# Shaping a minibinder against NrdH-redoxin

The binder covered a largely hydrophobic patch on bacterial NrdH-redoxin, formed by one face of a helix and a neighbouring loop, with charged residues around its rim.

Target sequence: MTEVVVYSSNMCGPCEMVKGYLKLNNVNFVEKNVTTDQKGRSELTEQGFDSTPVAMIGDQWISGFDVKEIDAAIALVRQTE

Starting binder, 88 residues: DEEFIEELLRAIASGASPEEIRNIILRYLFRLFARVDRPVRRLRRAIRRIRRSEERDERAIRILRSIIRILQGIESILHDLIMDLMNQ

Folding the sequences together gives this model.
């Protein structure tokens, strides 16, 4: 089972787009809201990201709402399942 | 845009369900949102570069922020449409 995590924050339109797009593609994910989850925020900053959204899909880390990158990451994970 | 219309018309002609048609529309709206959001991110980076420069052109920063506000208005409309359609 491939892990998918969405790092989000409060009042973040692009975060809602990432979550909505993953739902449209039938991808289950765990949400970590960095506004309220200090551990989630530490994970994000340790990976070198200073903004949300960030999606971890398998071993791919995608910053922002980027349909092409998300599509590529989903395809890669589904090929190796 | 022509790909979207043709995909939609083919789906209608083949008897696609309302859910299938909804998903075609959603994929289009998500792509449109992404096309608007990309320049927003690029403009924010440009503002950061200007702030770090010796010149610090404040007029340029104000203009770029105004453009960002316009684009974010478009994003807001698309967001509401997408969320409304997702919740049907």
């Amino acid at each position: 089972m491939t892990e998918v995590v969405v790092y989000s924050s409060n009042m973040c339109g692009p975060c809602e787009m990432v979550k909505g797009y993953l739902k449209l593609n039938n991808v289950n994910f765990v949400e970590k809201n960095v506004t309220t989850d200090q551990k989630g925020r530490s994970e994000l900053t340790e990976q070198g990201f200073d903004s949300t959204p960030v999606a971890m899909i398998g071993d791919q880390w995608i910053s922002g709402f980027d349909v092409k990158e998300i599509d590529a990451a989903i395809a890669l994970v589904r090929q190796t399942e | 845009d022509e790909e979207f219309i043709e995909e939609l018309l083919r789906a209608i002609a083949s008897g696609a369900s309302p859910e299938e048609i909804r998903n075609i529309i959603l994929r289009y709206l998500f792509r449109l949102f992404a096309r608007v959001d990309r320049p927003v991110r690029r403009l924010r980076r440009a503002i950061r570069r200007i702030r770090r420069s010796e010149e610090r052109d404040e007029r340029a920063i104000r203009i770029l922020r105004s453009i960002i506000r316009i684009l974010q208005g478009i994003e807001s409309i698309l967001h509401d449409l997408i969320m409304d359609l997702m919740n049907q």

The binder's second helix laid Phe30 and Phe33 across target Met17 and Phe65, while its third helix met target Met17 and Gly20. All structures and binding outcomes here were computed, and none was measured. Each step altered the working design, the best sequence up to that point.

## Step 1: Positions 30 and 82

With glycine in place of Phe30 and valine in place of Ile82, predicted affinity fell. Phe30 had spanned target Met17, Gly20, Tyr21, Leu24 and Phe65, whereas glycine hardly reached the surface. Val82 still met target Met17, but the binder shifted, plausibly because the ring had anchored it.

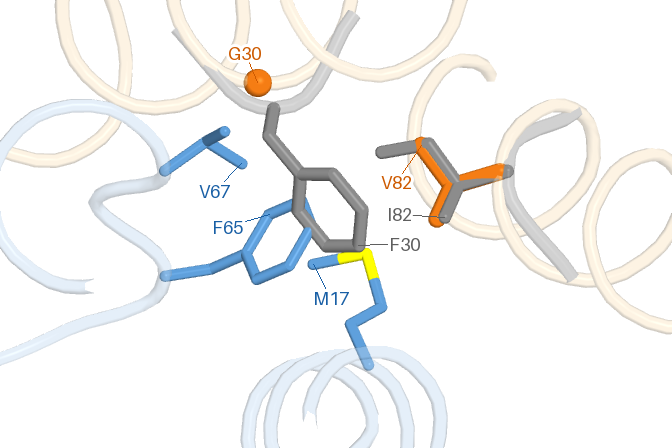
Glycine in place of Phe30 and valine in place of Ile82 near target Met17 and Phe65, with old side chains gray, new ones orange and the target blue. Throughout, dashed lines are the polar contacts of just the one model drawn; a bond that most other predictions lack is treated as absent in the text.

## Step 2: Positions 23 and 41

Isoleucine in place of both Asn23 and Arg41 was predicted to be neutral, and was not kept. Ile23 rested on target Leu24 as asparagine had, and Arg41 had only grazed the target loop, so little changed.

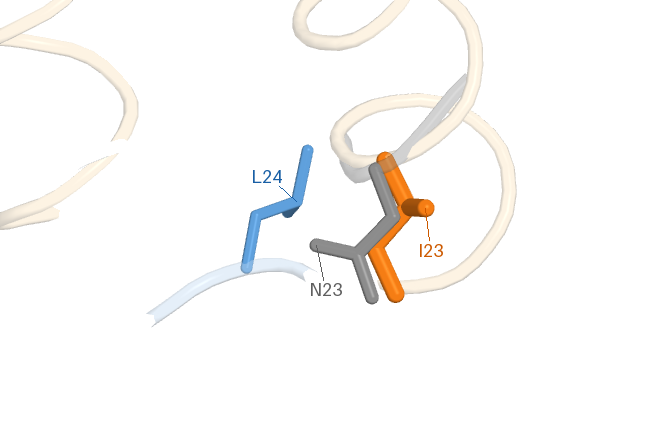
Isoleucine in place of Asn23 beside target Leu24.

## Step 3: Positions 23 and 33

Phenylalanine in place of Asn23 and valine in place of Phe33 weakened the modelled interaction. Phe23 retained target Leu24, but the shorter Val33 lost target Pro14 while keeping Met17 and Phe65. That reduced coverage may have outweighed a new salt bridge from binder Arg31 to target Asp71.

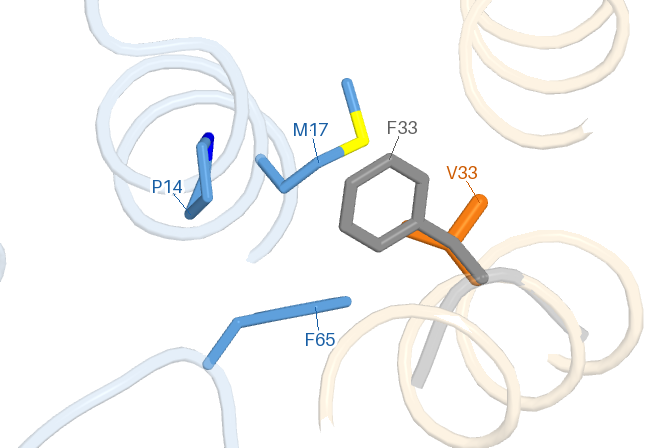
Valine in place of Phe33 near target Pro14, Met17 and Phe65.

## Step 4: Positions 26 and 31

Phenylalanine in place of Leu26 and serine in place of Arg31 gave a predicted loss. Position 26 still lay against target Leu24, position 31 still skimmed target Val67, and binder Arg41 gained a hydrogen bond. These contacts did not explain the loss.

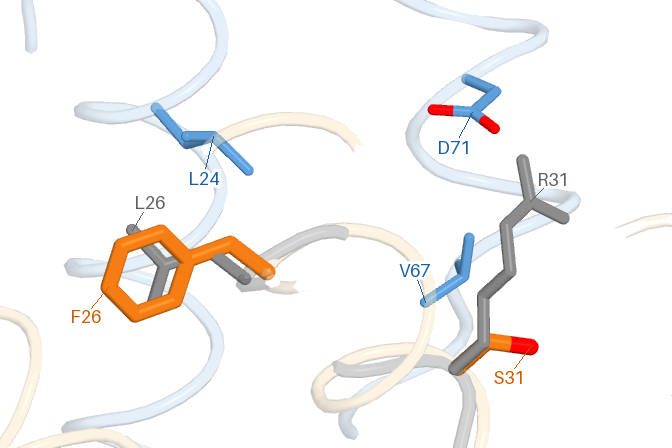
Phenylalanine in place of Leu26 and serine in place of Arg31 near target Leu24 and Val67.

## Step 5: Positions 33 and 34

Valine in place of Phe33 and arginine in place of Ala34 were predicted to be severely damaging. Alanine had sat against target Phe65; arginine instead paired with target Asp71. The binder shifted, Val33 almost left the surface, and Phe30 lost target Met17 and Gly20. The salt bridge apparently could not repay the lost hydrophobic packing.

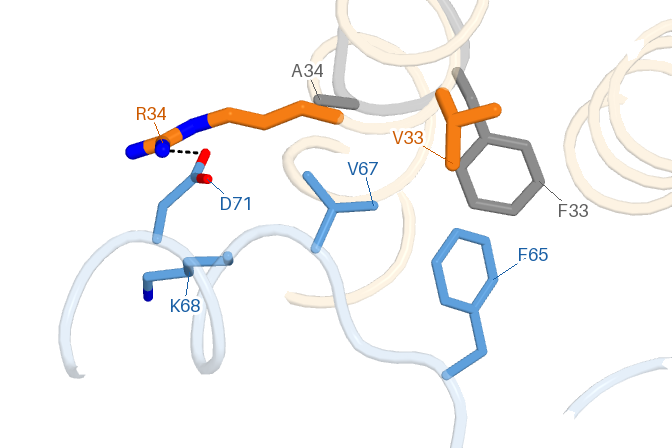
Valine in place of Phe33 and arginine in place of Ala34 near target Phe65 and Asp71.

## Step 6: Positions 26 and 34

With phenylalanine in place of Leu26 and glutamate in place of Ala34, predicted affinity fell sharply. Phe26 kept target Leu24. Glu34 hydrogen-bonded to the backbone of target Val67 but approached target Asp66, suggesting a cost from like-charge repulsion.

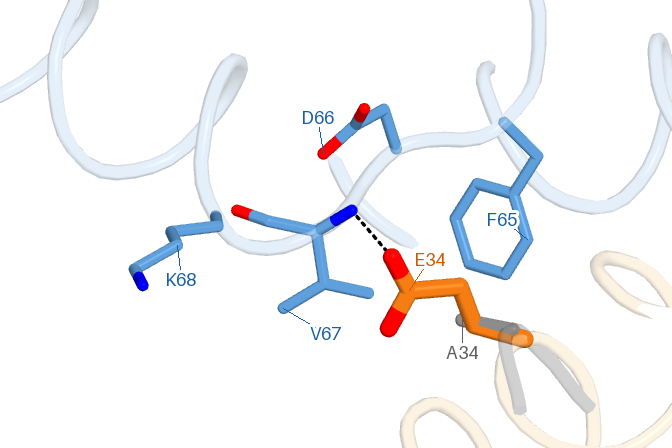
Glutamate in place of Ala34 near target Phe65, Asp66 and Val67.

## Step 7: Positions 27 and 30

Methionine in place of Arg27 and tyrosine in place of Phe30 were predicted to be deleterious. Met27 gained packing against target Tyr21 and Leu24. Tyr30 hydrogen-bonded to the target backbone at Met17 and Tyr21 but lost Gly20. Burying a hydroxyl strips it of water, perhaps costing more than those bonds returned.

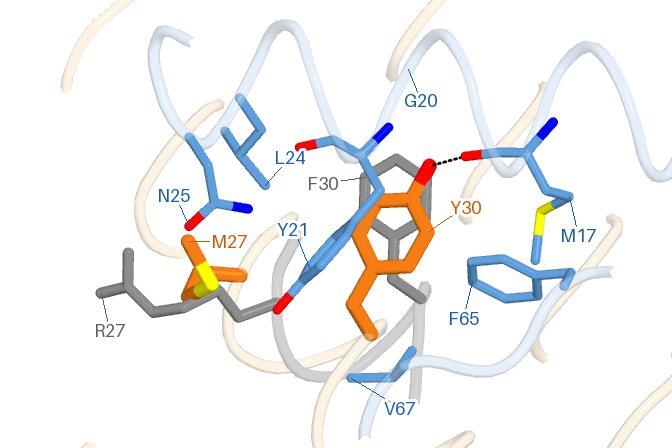
Methionine in place of Arg27 and tyrosine in place of Phe30 near target Met17, Tyr21 and Leu24.

## Step 8: Positions 31 and 84

Serine in place of both Arg31 and Asp84 strengthened the modelled interaction, and both swaps entered the working design. Position 31 only brushed target Val67 before and after, and position 84, on the third helix, had no lasting contact. The contacts left this gain unexplained.

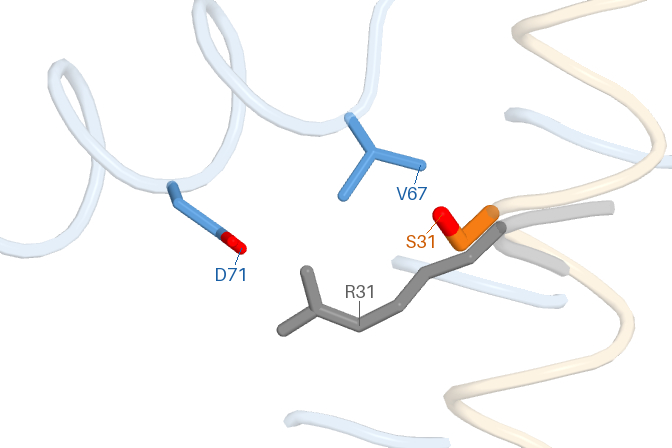
Serine in place of Arg31 near target Val67 and Asp71.

## Step 9: Positions 37 and 79

Histidine in place of Asp37 and phenylalanine in place of His79 left predicted affinity about level, and neither was kept. His37 still met target Pro14, while Phe79 extended from target Met17 to Gly13 and Glu16. Binder Phe33 lost target Pro14, however, possibly offsetting the added packing.

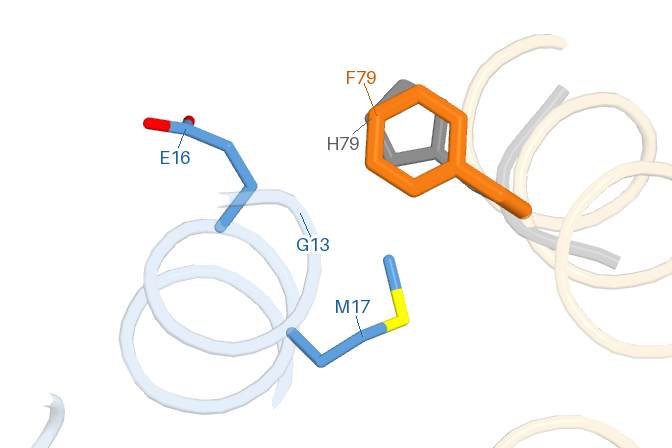
Phenylalanine in place of His79 near target Gly13, Glu16 and Met17.

## Step 10: Positions 26 and 30

Tyrosine in place of both Leu26 and Phe30 brought a large predicted loss. Both kept their partners, and Tyr30 hydrogen-bonded to the backbone of target Gly20. Yet binder Asn23 and Met86 lost their contacts, hinting that the larger, more polar side chains fitted poorly.

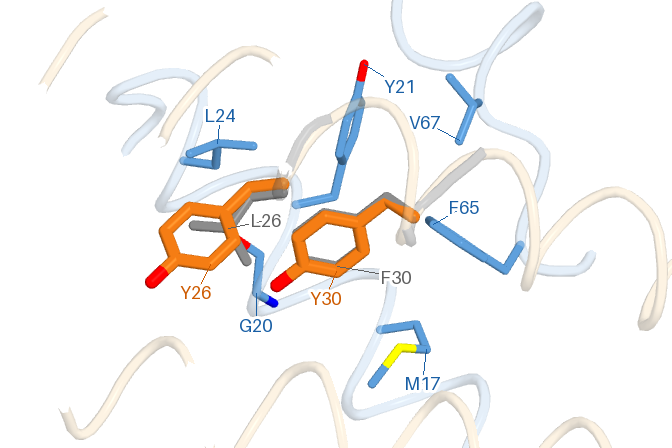
Tyrosine in place of Leu26 and Phe30 near target Gly20, Tyr21 and Leu24.

## Step 11: Positions 27 and 86

Proline in place of Arg27 and tyrosine in place of Met86 made the modelled interaction much weaker. Pro27 settled against target Leu24 as binder Asn23 left it, and Tyr86 added hydrogen bonds to the target backbone. Proline lacks the amide hydrogen that helices rely on, so it may have distorted the second helix.

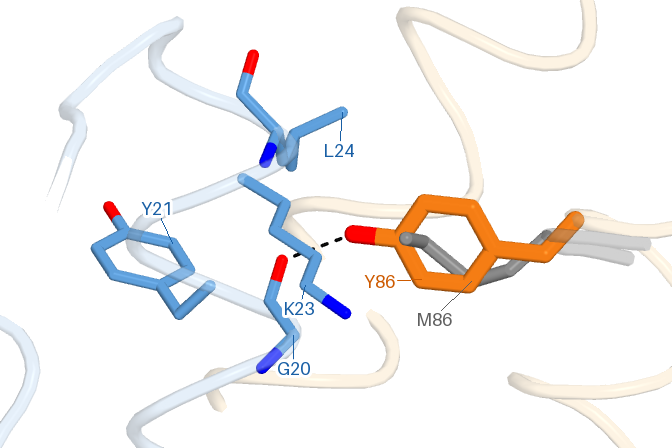
Tyrosine in place of Met86 near target Gly20 and Leu24.

## Step 12: Positions 26, 30 and 34

With histidine in place of Leu26, isoleucine in place of Phe30 and arginine in place of Ala34, predicted affinity fell steeply. The complex could not be modelled reliably, so the new contacts were unknown. The original residues had all met hydrophobic target side chains, and that fit was probably disrupted.

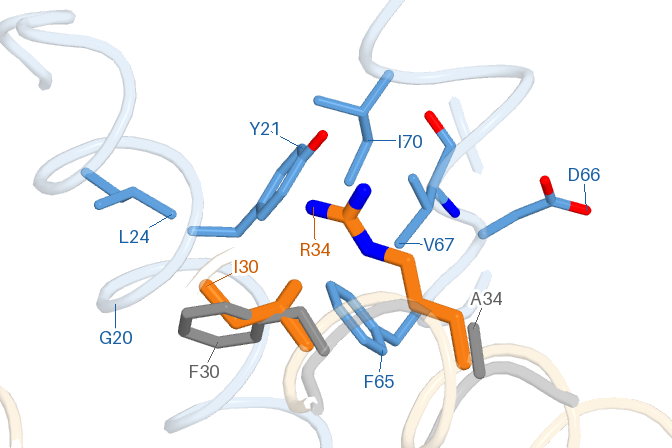
Isoleucine in place of Phe30 and arginine in place of Ala34, overlaid on the earlier pose near target Tyr21 and Phe65.

## Step 13: Positions 1, 79 and 81

Serine in place of Asp1, phenylalanine in place of His79 and glutamate in place of Leu81 were predicted to be beneficial, and all joined the working design. Of these, only Phe79 touched the target, again adding Gly13 and Glu16 to Met17. Its broader packing may have helped, this time with binder Phe33 undisturbed, but no variant isolated it.

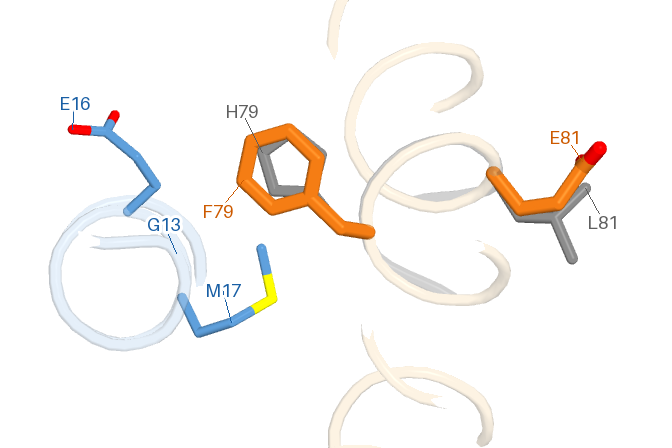
Phenylalanine in place of His79 and glutamate in place of Leu81, with target Gly13, Glu16 and Met17.

## Step 14: Positions 27 and 30

Lysine in place of Arg27 and histidine in place of Phe30 lowered predicted affinity. Lysine lacked the hydrogen bond that Arg27 by then made to target Asn25. His30 lost target Gly20, and its smaller, polar ring probably suited the oily patch less well.

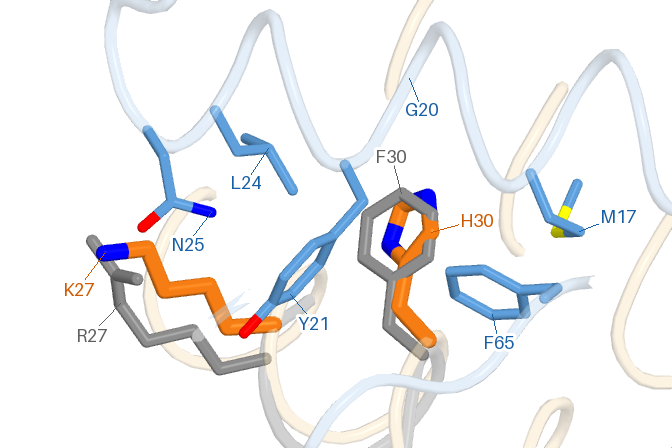
Lysine in place of Arg27 and histidine in place of Phe30 near target Gly20, Leu24 and Asn25.

## Step 15: Positions 34 and 79

Arginine in place of Ala34 and leucine in place of Phe79 were predicted to be highly deleterious. No dependable binding arrangement emerged. Ala34 had nestled against target Phe65 and Val67, and every variant with arginine there fared very poorly, suggesting crowding, although other swaps always accompanied it.

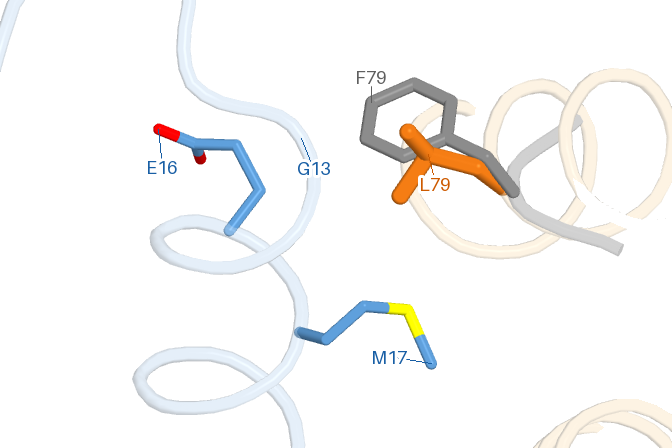
Leucine in place of Phe79 near target Gly13, Glu16 and Met17.

## Step 16: Positions 34 and 38

With glutamine in place of Ala34 and asparagine in place of Arg38, the modelled interaction got weaker. Gln34 hydrogen-bonded to the backbone of target Val67, but uncharged Asn38 gave up a salt bridge to target Asp66. Binder Phe33 also left target Pro14, and either loss could have mattered.

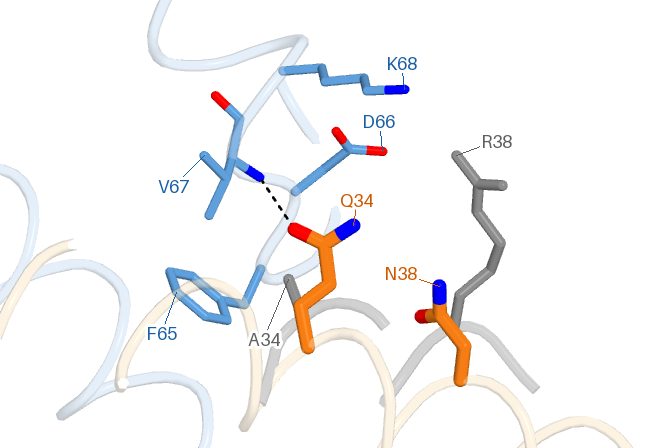
Glutamine in place of Ala34 and asparagine in place of Arg38 near target Asp66 and Val67.

## Step 17: Positions 27, 34 and 41

Alanine in place of Arg27, serine in place of Ala34 and histidine in place of Arg41 produced a predicted loss. Ser34 traded packing on target Phe65 for a backbone hydrogen bond. Ala27 lost target Asn25, His41 lost target Gly64, and Phe33 lost target Pro14, small costs that plausibly added up.

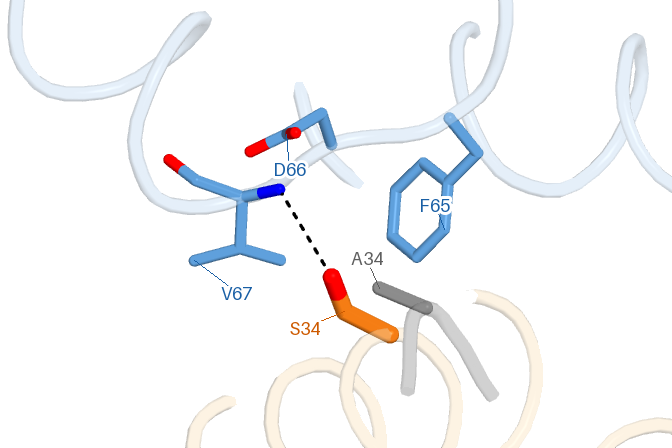
Serine in place of Ala34 near target Phe65, Asp66 and Val67.

## Step 18: Positions 6, 34 and 41

Asparagine in place of both Glu6 and Arg41, with serine in place of Ala34, was predicted to be tolerated, leaving the working design unchanged. Asn6 lay off the interface, and Asn41 only grazed target Gly64. Ser34 kept target Phe65 and Val67 and hydrogen-bonded to their backbones, suggesting that serine alone did not explain the previous loss.

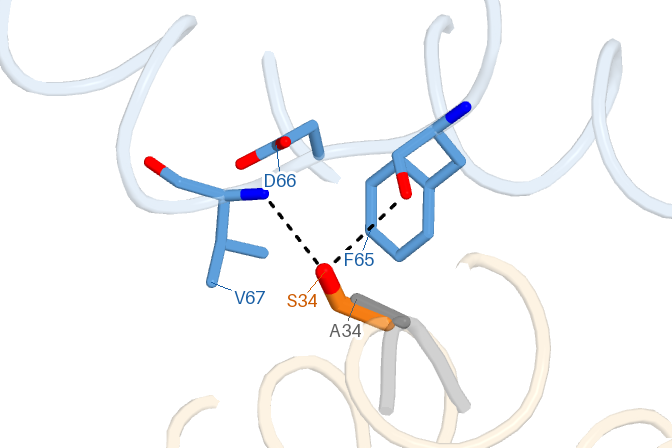
Serine in place of Ala34 beside target Phe65, Asp66 and Val67.

## What the target wanted

The best design came from step 13 and had higher predicted affinity than the start. It carried Ser1, Ser31, Phe79, Glu81 and Ser84.

Final sequence: SEEFIEELLRAIASGASPEEIRNIILRYLFSLFARVDRPVRRLRRAIRRIRRSEERDERAIRILRSIIRILQGIESILFDEIMSLMNQ

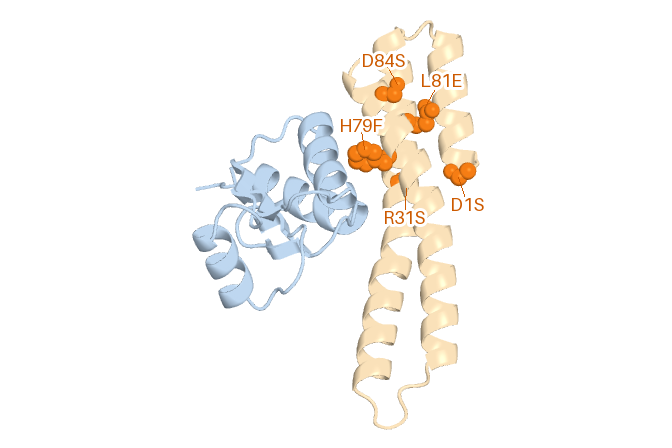
The final complex, with the target pale blue, the binder pale orange and the changed side chains as orange spheres.

The predictions favored phenylalanines at binder positions 30 and 33, covering the patch around target Met17 and Phe65, with a small residue, alanine or serine, at 34. Leu26 against target Leu24 and Phe79 against target Gly13, Glu16 and Met17 extended this hydrophobic centre. At the rim, the favored design kept Arg27 bonded to target Asn25 and Arg38 paired with target Asp66, while positions 23 and 41 tolerated change.

Because swaps came in groups, each preference remained an inference. The predictions disfavored smaller or more polar residues at 30, valine at 33, rings at 26, proline at 27, and long or charged side chains at 34, even when new hydrogen bonds or salt bridges formed.